User: A tryptophan, flanked by methionine, phenylalanine and arginine side chains, marks a mostly helical site on my target, a transcriptional regulatory protein.

Target sequence: MIEAAPNPVTTVMRALADPTRRAVFERVFESKEISVAELTRGSGVTQGAISQHLKSLKQAGLVAERAEGRNVYYRAAPQGLEPLVTWMDHYGVFWRERFQNLRDLLKEIDP

Starting 75-residue minibinder: HLTPAQRRRRERAVRRTARQALRVVDFADRFFDRVERIAAAGPAAGDEKLPVVRGLFDLLDRLEAFGASVRAIPQ

Modelled complex:
């Protein structure tokens, strides 16, 4: 069975649009594996807010949850970023051409 | 309408904004080069996909700051 998903790029971008949630994602990614308690320490937000951010990231496929007894741990799911990476690569040629034209124009303003 | 002093202030603001734009363009070139390499690596890129996230939002922040600089140029 093929599971149809909403626009995958939009899903990832919505999950990462909030700066606080994005910072949580980055901490999970850098930490290999991290508990909700550790994420809450040093975050500047409540554990409830951290849990809500992690739920959103999990629903977007960007983190994976692992329960060990009474502890809950999270780790990044790098494969969840593939739609964003592929999308940016697909349009990168278009953007680079436009940037080169802009660079040439700007050098004329401040030689 | 502009006095000589006002014109010089505007010209300085335009030059600062142009330099900022060049830095954004240079950053964007490096960012999309990285995206290309990471996309080519596919699943093997794993841990290297975080720089794509950081780079994207860093680029968006730089573009926003550039836009603010343009809007601030004296009329």
């Amino acid at each position: 069975m093929i599971e149809a998903a909403p626009n995958p790029v939009t899903t990832v971008m919505r999950a990462l649009a909030d700066p606080t949630r994005r910072a949580v994602f980055e901490r999970v990614f850098e930490s290999k594996e991290i508990s909700v308690a550790e994420l809450t320490r040093g975050s500047g937000v409540t554990q409830g807010a951290i849990s809500q951010h992690l739920k959103s990231l999990k629903q977007a496929g960007l983190v994976a949850e692992r329960a060990e007894g009474r502890n809950v741990y999270y780790r990044a799911a790098p494969q969840g970023l593939e739609p964003l990476v592929t999308w940016m690569d697909h349009y990168g040629v278009f953007w680079r051409e436009r940037f080169q034209n802009l660079r040439d124009l700007l050098k004329e303003i401040d030689p | 309408h502009l006095t000589p002093a006002q014109r010089r202030r505007r010209e300085r603001a335009v030059r600062r904004t142009a330099r900022q734009a060049l830095r954004v363009v240079d950053f964007a070139d490096r960012f999309f080069d990285r995206v290309e390499r990471i996309a080519a690596a596919g699943p093997a890129a794993g841990d290297e996909k975080l720089p794509v996230v950081r780079g994207l939002f860093d680029l968006l922040d730089r573009l926003e700051a550039f836009g603010a600089s343009v809007r601030a140029i004296p009329q």

How do they meet?

Advisor: Binder helix 1 runs along the target from M88, past that tryptophan, W95, to D110. Helix 2 covers a patch around target L16, F25 and L81. Every structure and outcome here reflects a computed picture of the interface, with nothing measured at the bench.

User: Binder F32 rests against target G92, W95, R96 and F99. What does F32M do?

Advisor: The change is computed to be favorable and enters the working design. M32 keeps a backbone hydrogen bond to target R96 but loses packing, while binder D29 gains a salt bridge to that arginine. A slimmer side chain may fit more easily here.

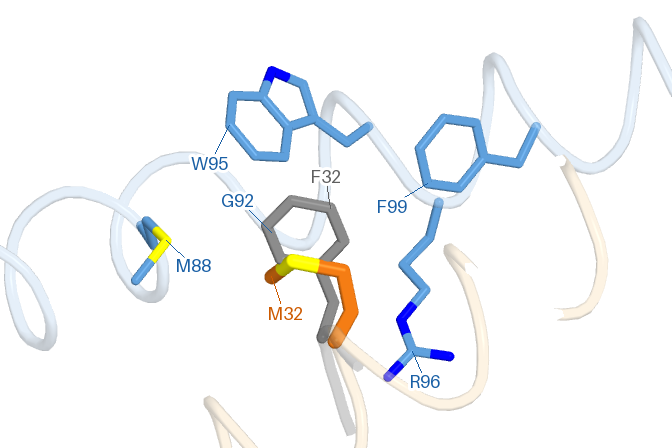
F32M beside target G92, W95, R96 and F99, with the old side chain gray, the new one orange and target residues blue. In every panel, a dashed line is a polar contact in that particular model; only those that persist from model to model count as bonds in the text.

User: G46, in a binder loop, grazes target F29 and P78. What about G46A?

Advisor: It is predicted to be harmless but no improvement, so glycine stays. Alanine packs against target P78, while binder I38 loses its packing on target V85, perhaps an even trade.

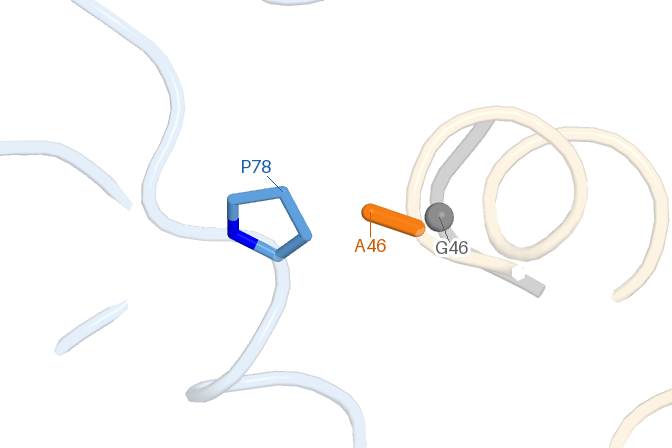
G46A beside target P78.

User: Binder A21 touches target L106. How does A21F fare?

Advisor: It is expected to reduce affinity and is dropped. The binder cannot be placed reliably, so there are no contacts to read, though the ring may be too bulky.

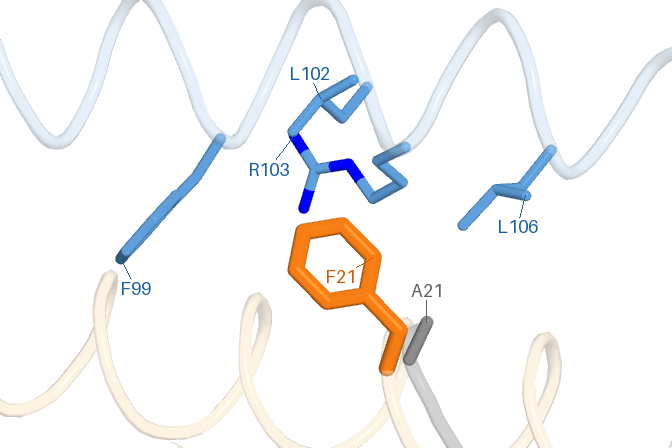
A21F with target F99, L102, R103 and L106.

User: And L56N? That binder leucine lies against target M13 and L84.

Advisor: This step is predicted to be very harmful, and leucine remains. No dependable binding arrangement emerges. Burying a polar amide among hydrophobic side chains is probably costly.

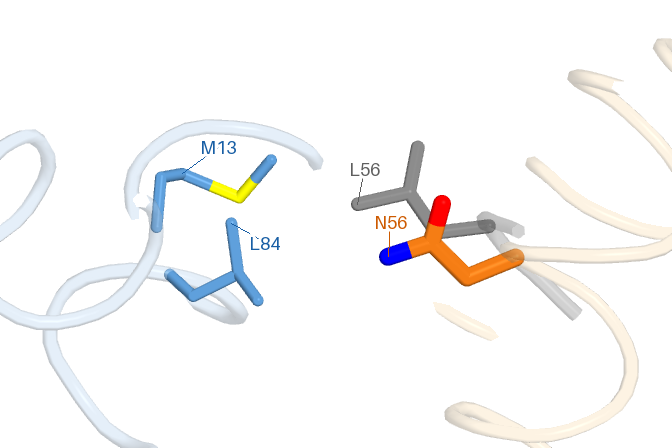
L56N laid onto the earlier design's pose, near target M13 and L84.

User: Binder A18 meets target I109. What happens with A18F?

Advisor: It is computed to be strongly unfavorable, so alanine stays. The binder's position becomes uncertain, and crowding against the end of the target helix is only a guess at the cause.

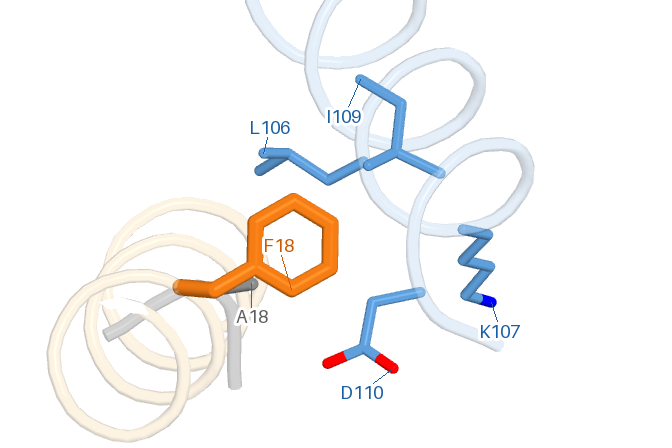
A18F with target L106, K107, I109 and D110.

User: Back at binder A21, against target L106, what does A21G do?

Advisor: It is expected to enhance affinity greatly and joins the working design. Glycine only brushes target L106, but binder F66 now packs there, while binder D29 loses its bonds to target R96. Removing the methyl group may let the neighbors settle closer, which fits the order of glycine over alanine over phenylalanine.

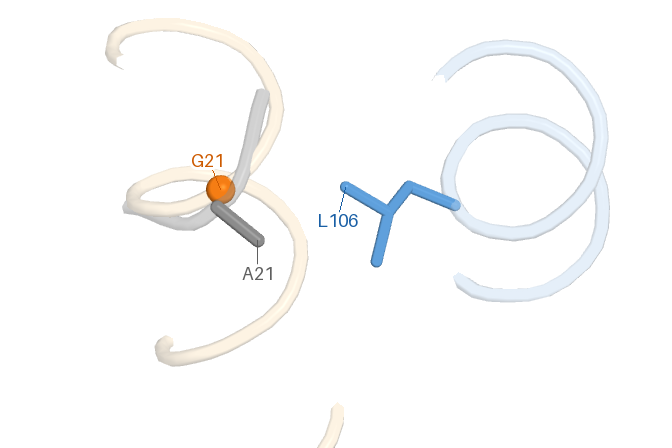
A21G beside target L106.

User: Binder A28 touches target F99, and binder E36 forms a salt bridge with target R96. What about A28L/E36D?

Advisor: The pair is predicted to be very harmful and is set aside. Both contacts persist, but D36 sits near the like-charged target D89. Repulsion or leucine's bulk could be responsible, and this step cannot separate them.

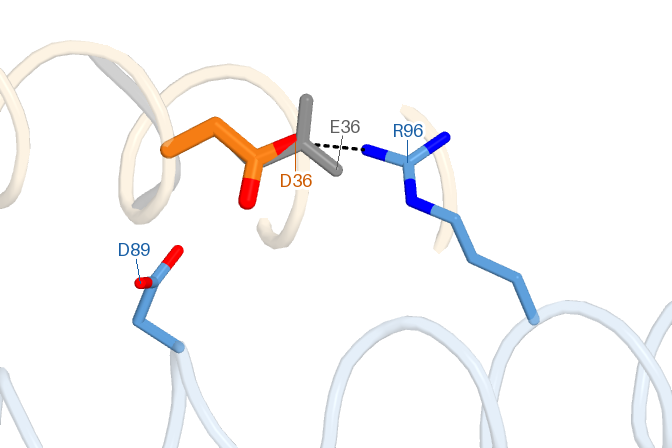
E36D with target D89 and R96.

User: Binder L22 lies across target R103, L106 and K107, while binder G46 skims target F29 and P78. How does L22R/G46R do?

Advisor: Together they are computed to be unfavorable, and neither is kept. R22 hydrogen-bonds to the target backbone and pairs with target D110, but of its old packing partners keeps only L106. R46 meets target P78. The new polar bonds may not repay the lost packing, though either change could be at fault.

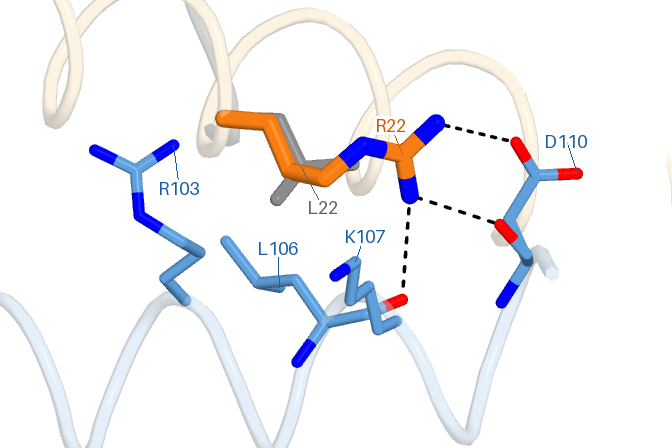
L22R with target R103, L106, K107 and D110.

User: What about L22F/A39G, changing that same leucine and the alanine against target D89?

Advisor: This is expected to reduce affinity sharply, so the working design stands. F22 keeps leucine's partners, yet binder A18 and R19 lose hold of target I109 and D110. G39 hardly reaches the target. The ring may pry that end of helix 1 away, or glycine may loosen the helix.

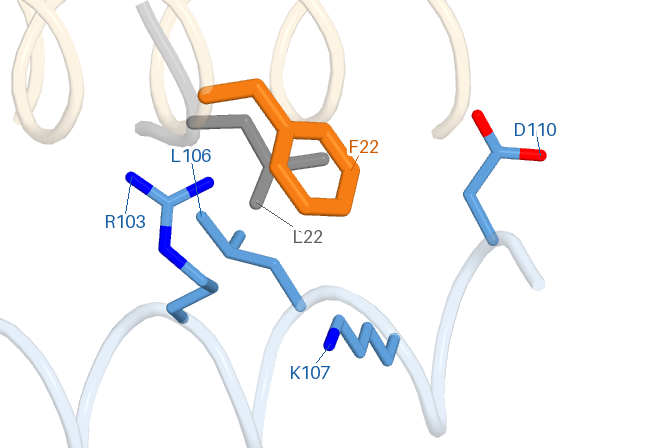
L22F with target R103, L106, K107 and D110.

User: And A39M alone, at that contact with target D89?

Advisor: It is predicted to be harmful and is left out. Methionine reaches target V85, T86 and D89, but binder I38 and V53 lose contact with target V85 and R22, respectively. The longer side chain may disturb the surrounding fit.

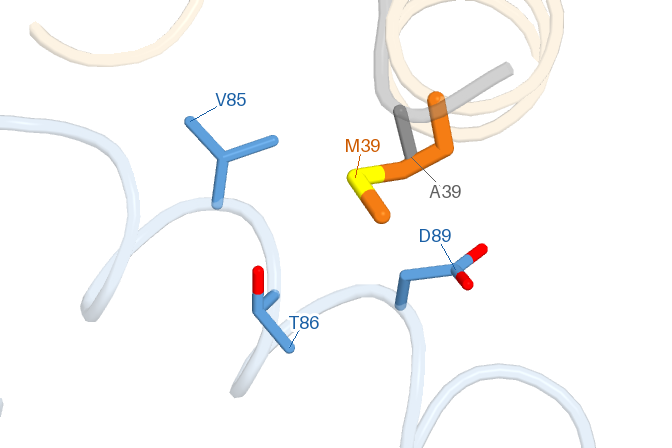
A39M with target V85, T86 and D89.

User: Binder L2 has no lasting target contact, and M32 now touches target G92 and hydrogen-bonds to target R96. What does L2P/M32L do?

Advisor: The pair is predicted to be helpful, and both changes carry forward. L32 packs against target W95 and R96, while P2 stays out of the interface. Leucine's fit is the likelier explanation, but neither change is tested alone.

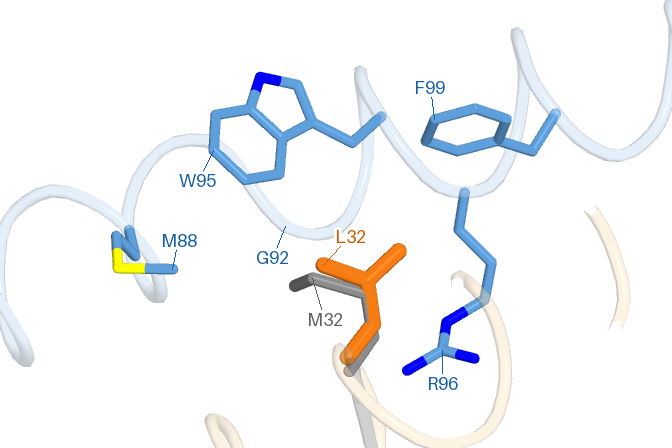
M32L with target G92, W95, R96 and F99.

User: Binder G21 brushes target L106, and binder V35 rests on target M88 and D89. What about G21F/V35H?

Advisor: The combination is computed to be highly unfavorable and is discarded. It yields no trustworthy placement. Phenylalanine at binder position 21 already fares poorly alone, so histidine's share is unclear.

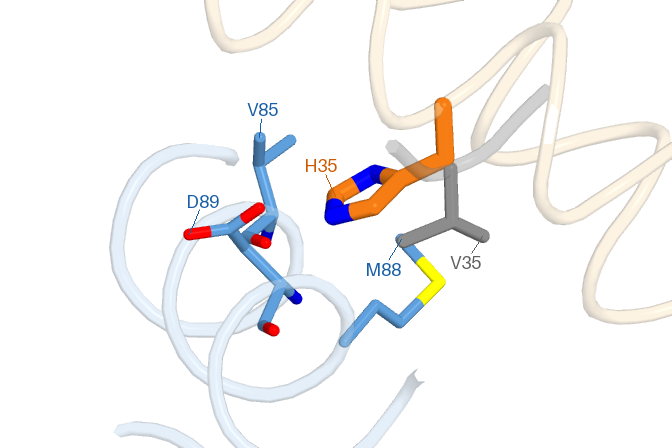
V35H with target V85, M88 and D89.

User: Binder V25 sits among target F99, L102 and R103. How does V25E fare?

Advisor: It is expected to reduce affinity substantially, and valine stays. Glutamate forms a salt bridge with target R103 but loses target L102, and binder D29 switches its bridge from target R103 to R96. A charge seems a poor substitute for hydrophobic packing here.

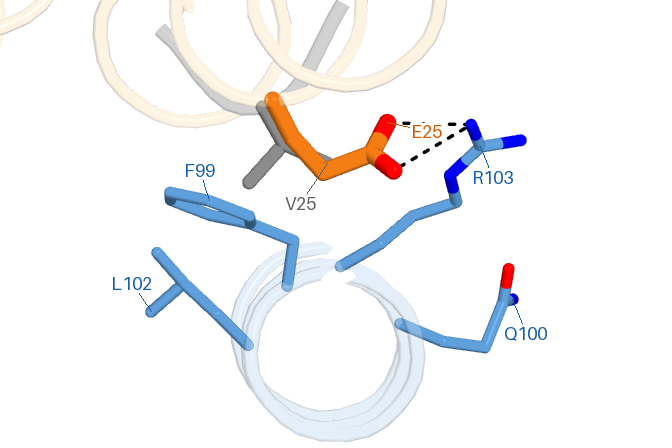
V25E with target F99, Q100, L102 and R103.

User: Binder D29 pairs with target R103, and binder L50 contacts target F25, E26, F29 and E30. What does D29I/L50W do?

Advisor: This step is computed to be favorable, and the working design takes both changes. W50 spans target L16, F25, E26, F29 and L81 and hydrogen-bonds to E26, while I29 makes only glancing contacts. The indole plausibly suits a broad hydrophobic patch with an acidic rim, although its contribution is not isolated.

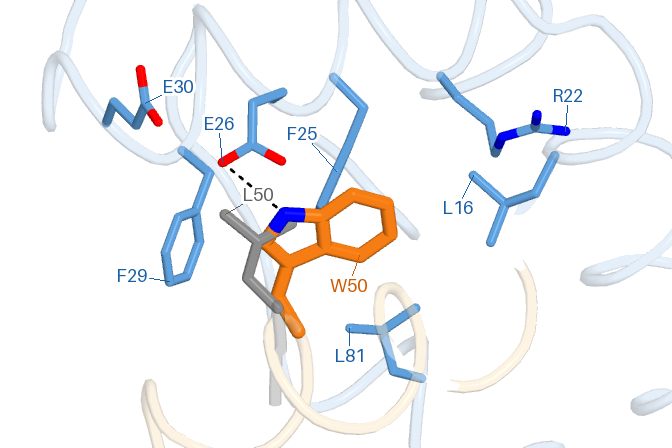
L50W with target L16, F25, E26, F29 and L81.

User: Binder I29 skims target R96, F99, Q100 and R103, and binder E36 still pairs with target R96. What about I29A/E36Q?

Advisor: These changes are predicted to be very harmful, and neither is adopted. The binder shifts, A29 only grazes target R96, and Q36 finds no stable partner. Losing the salt bridge may matter, but the second change and the shift blur the cause.

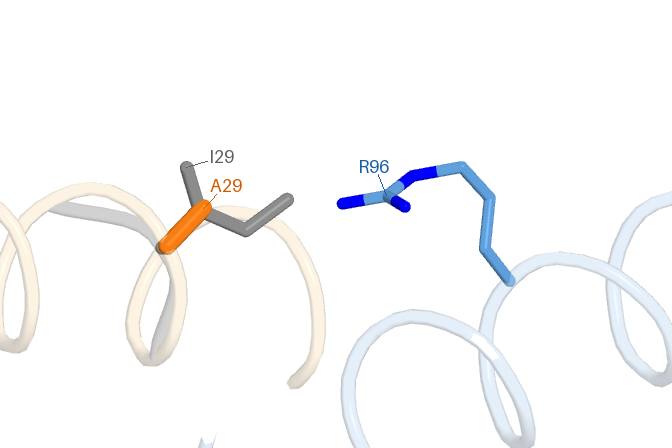
I29A near target R96, with the old binder laid onto the new pose.

User: Binder L32 now lies against target W95, R96 and F99. And L32E?

Advisor: That is computed to be unfavorable, so leucine remains. Glutamate scarcely engages the target, and binder L63 and F66 come away from target F99 and L106. Despite the nearby arginine, this spot appears to prefer a nonpolar side chain.

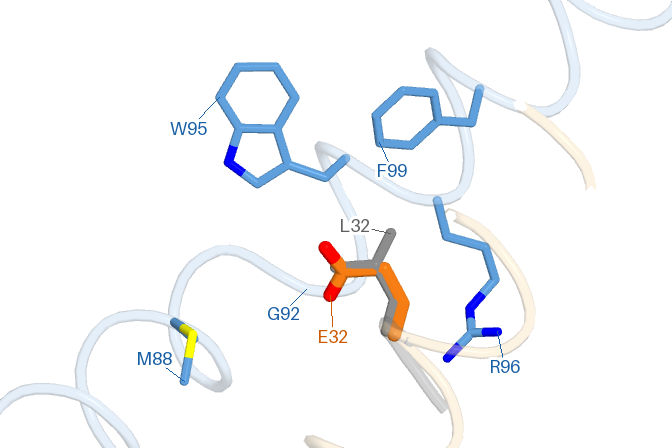
L32E with target M88, G92, W95, R96 and F99.

User: Binder I38 only just reaches target V85. What does I38L do?

Advisor: It is expected to leave affinity about unchanged, and isoleucine stays. Leucine packs against target V85, but contacts elsewhere come and go, apparently cancelling out.

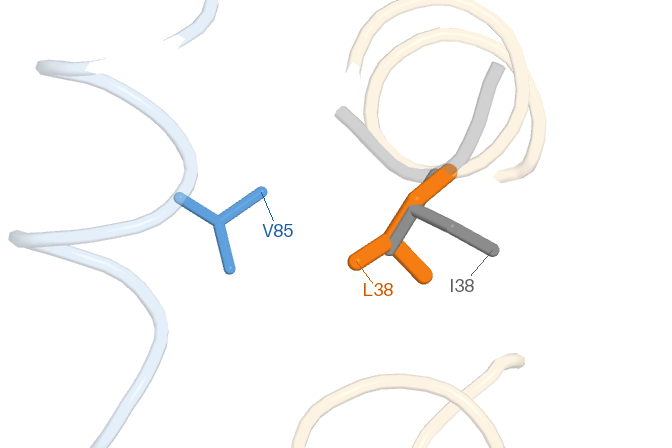
I38L beside target V85.

User: Which design is best overall, and what does this target want?

Advisor: The best carries L2P/A21G/D29I/F32L/L50W, a set expected to enhance affinity greatly over the start.

Its sequence: HPTPAQRRRRERAVRRTARQGLRVVDFAIRFLDRVERIAAAGPAAGDEKWPVVRGLFDLLDRLEAFGASVRAIPQ

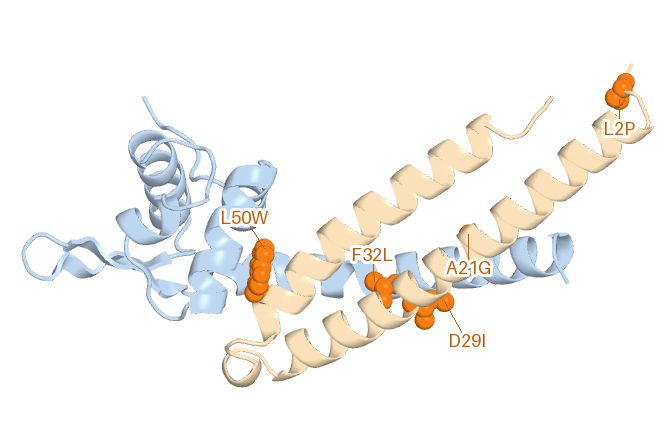
The final complex, with the target pale blue, the binder pale orange and side chains that differ from the start as orange spheres.

On binder helix 1, the predictions favor medium-sized hydrophobic side chains at 22, 25 and 32, facing the target from W95 to K107. They favor small residues at binder positions 18, 21 and 39, especially glycine at 21. Binder D26, D33 and E36 supply acidic partners for target R103 and R96, though their individual worth is untested.

On binder helix 2, they favor leucine at 56 and, with less certainty, tryptophan at 50 against target F25 and F29. They argue against large rings at binder positions 18 and 21, and against polar or charged replacements at 25, 32 and 56, even where a new salt bridge forms.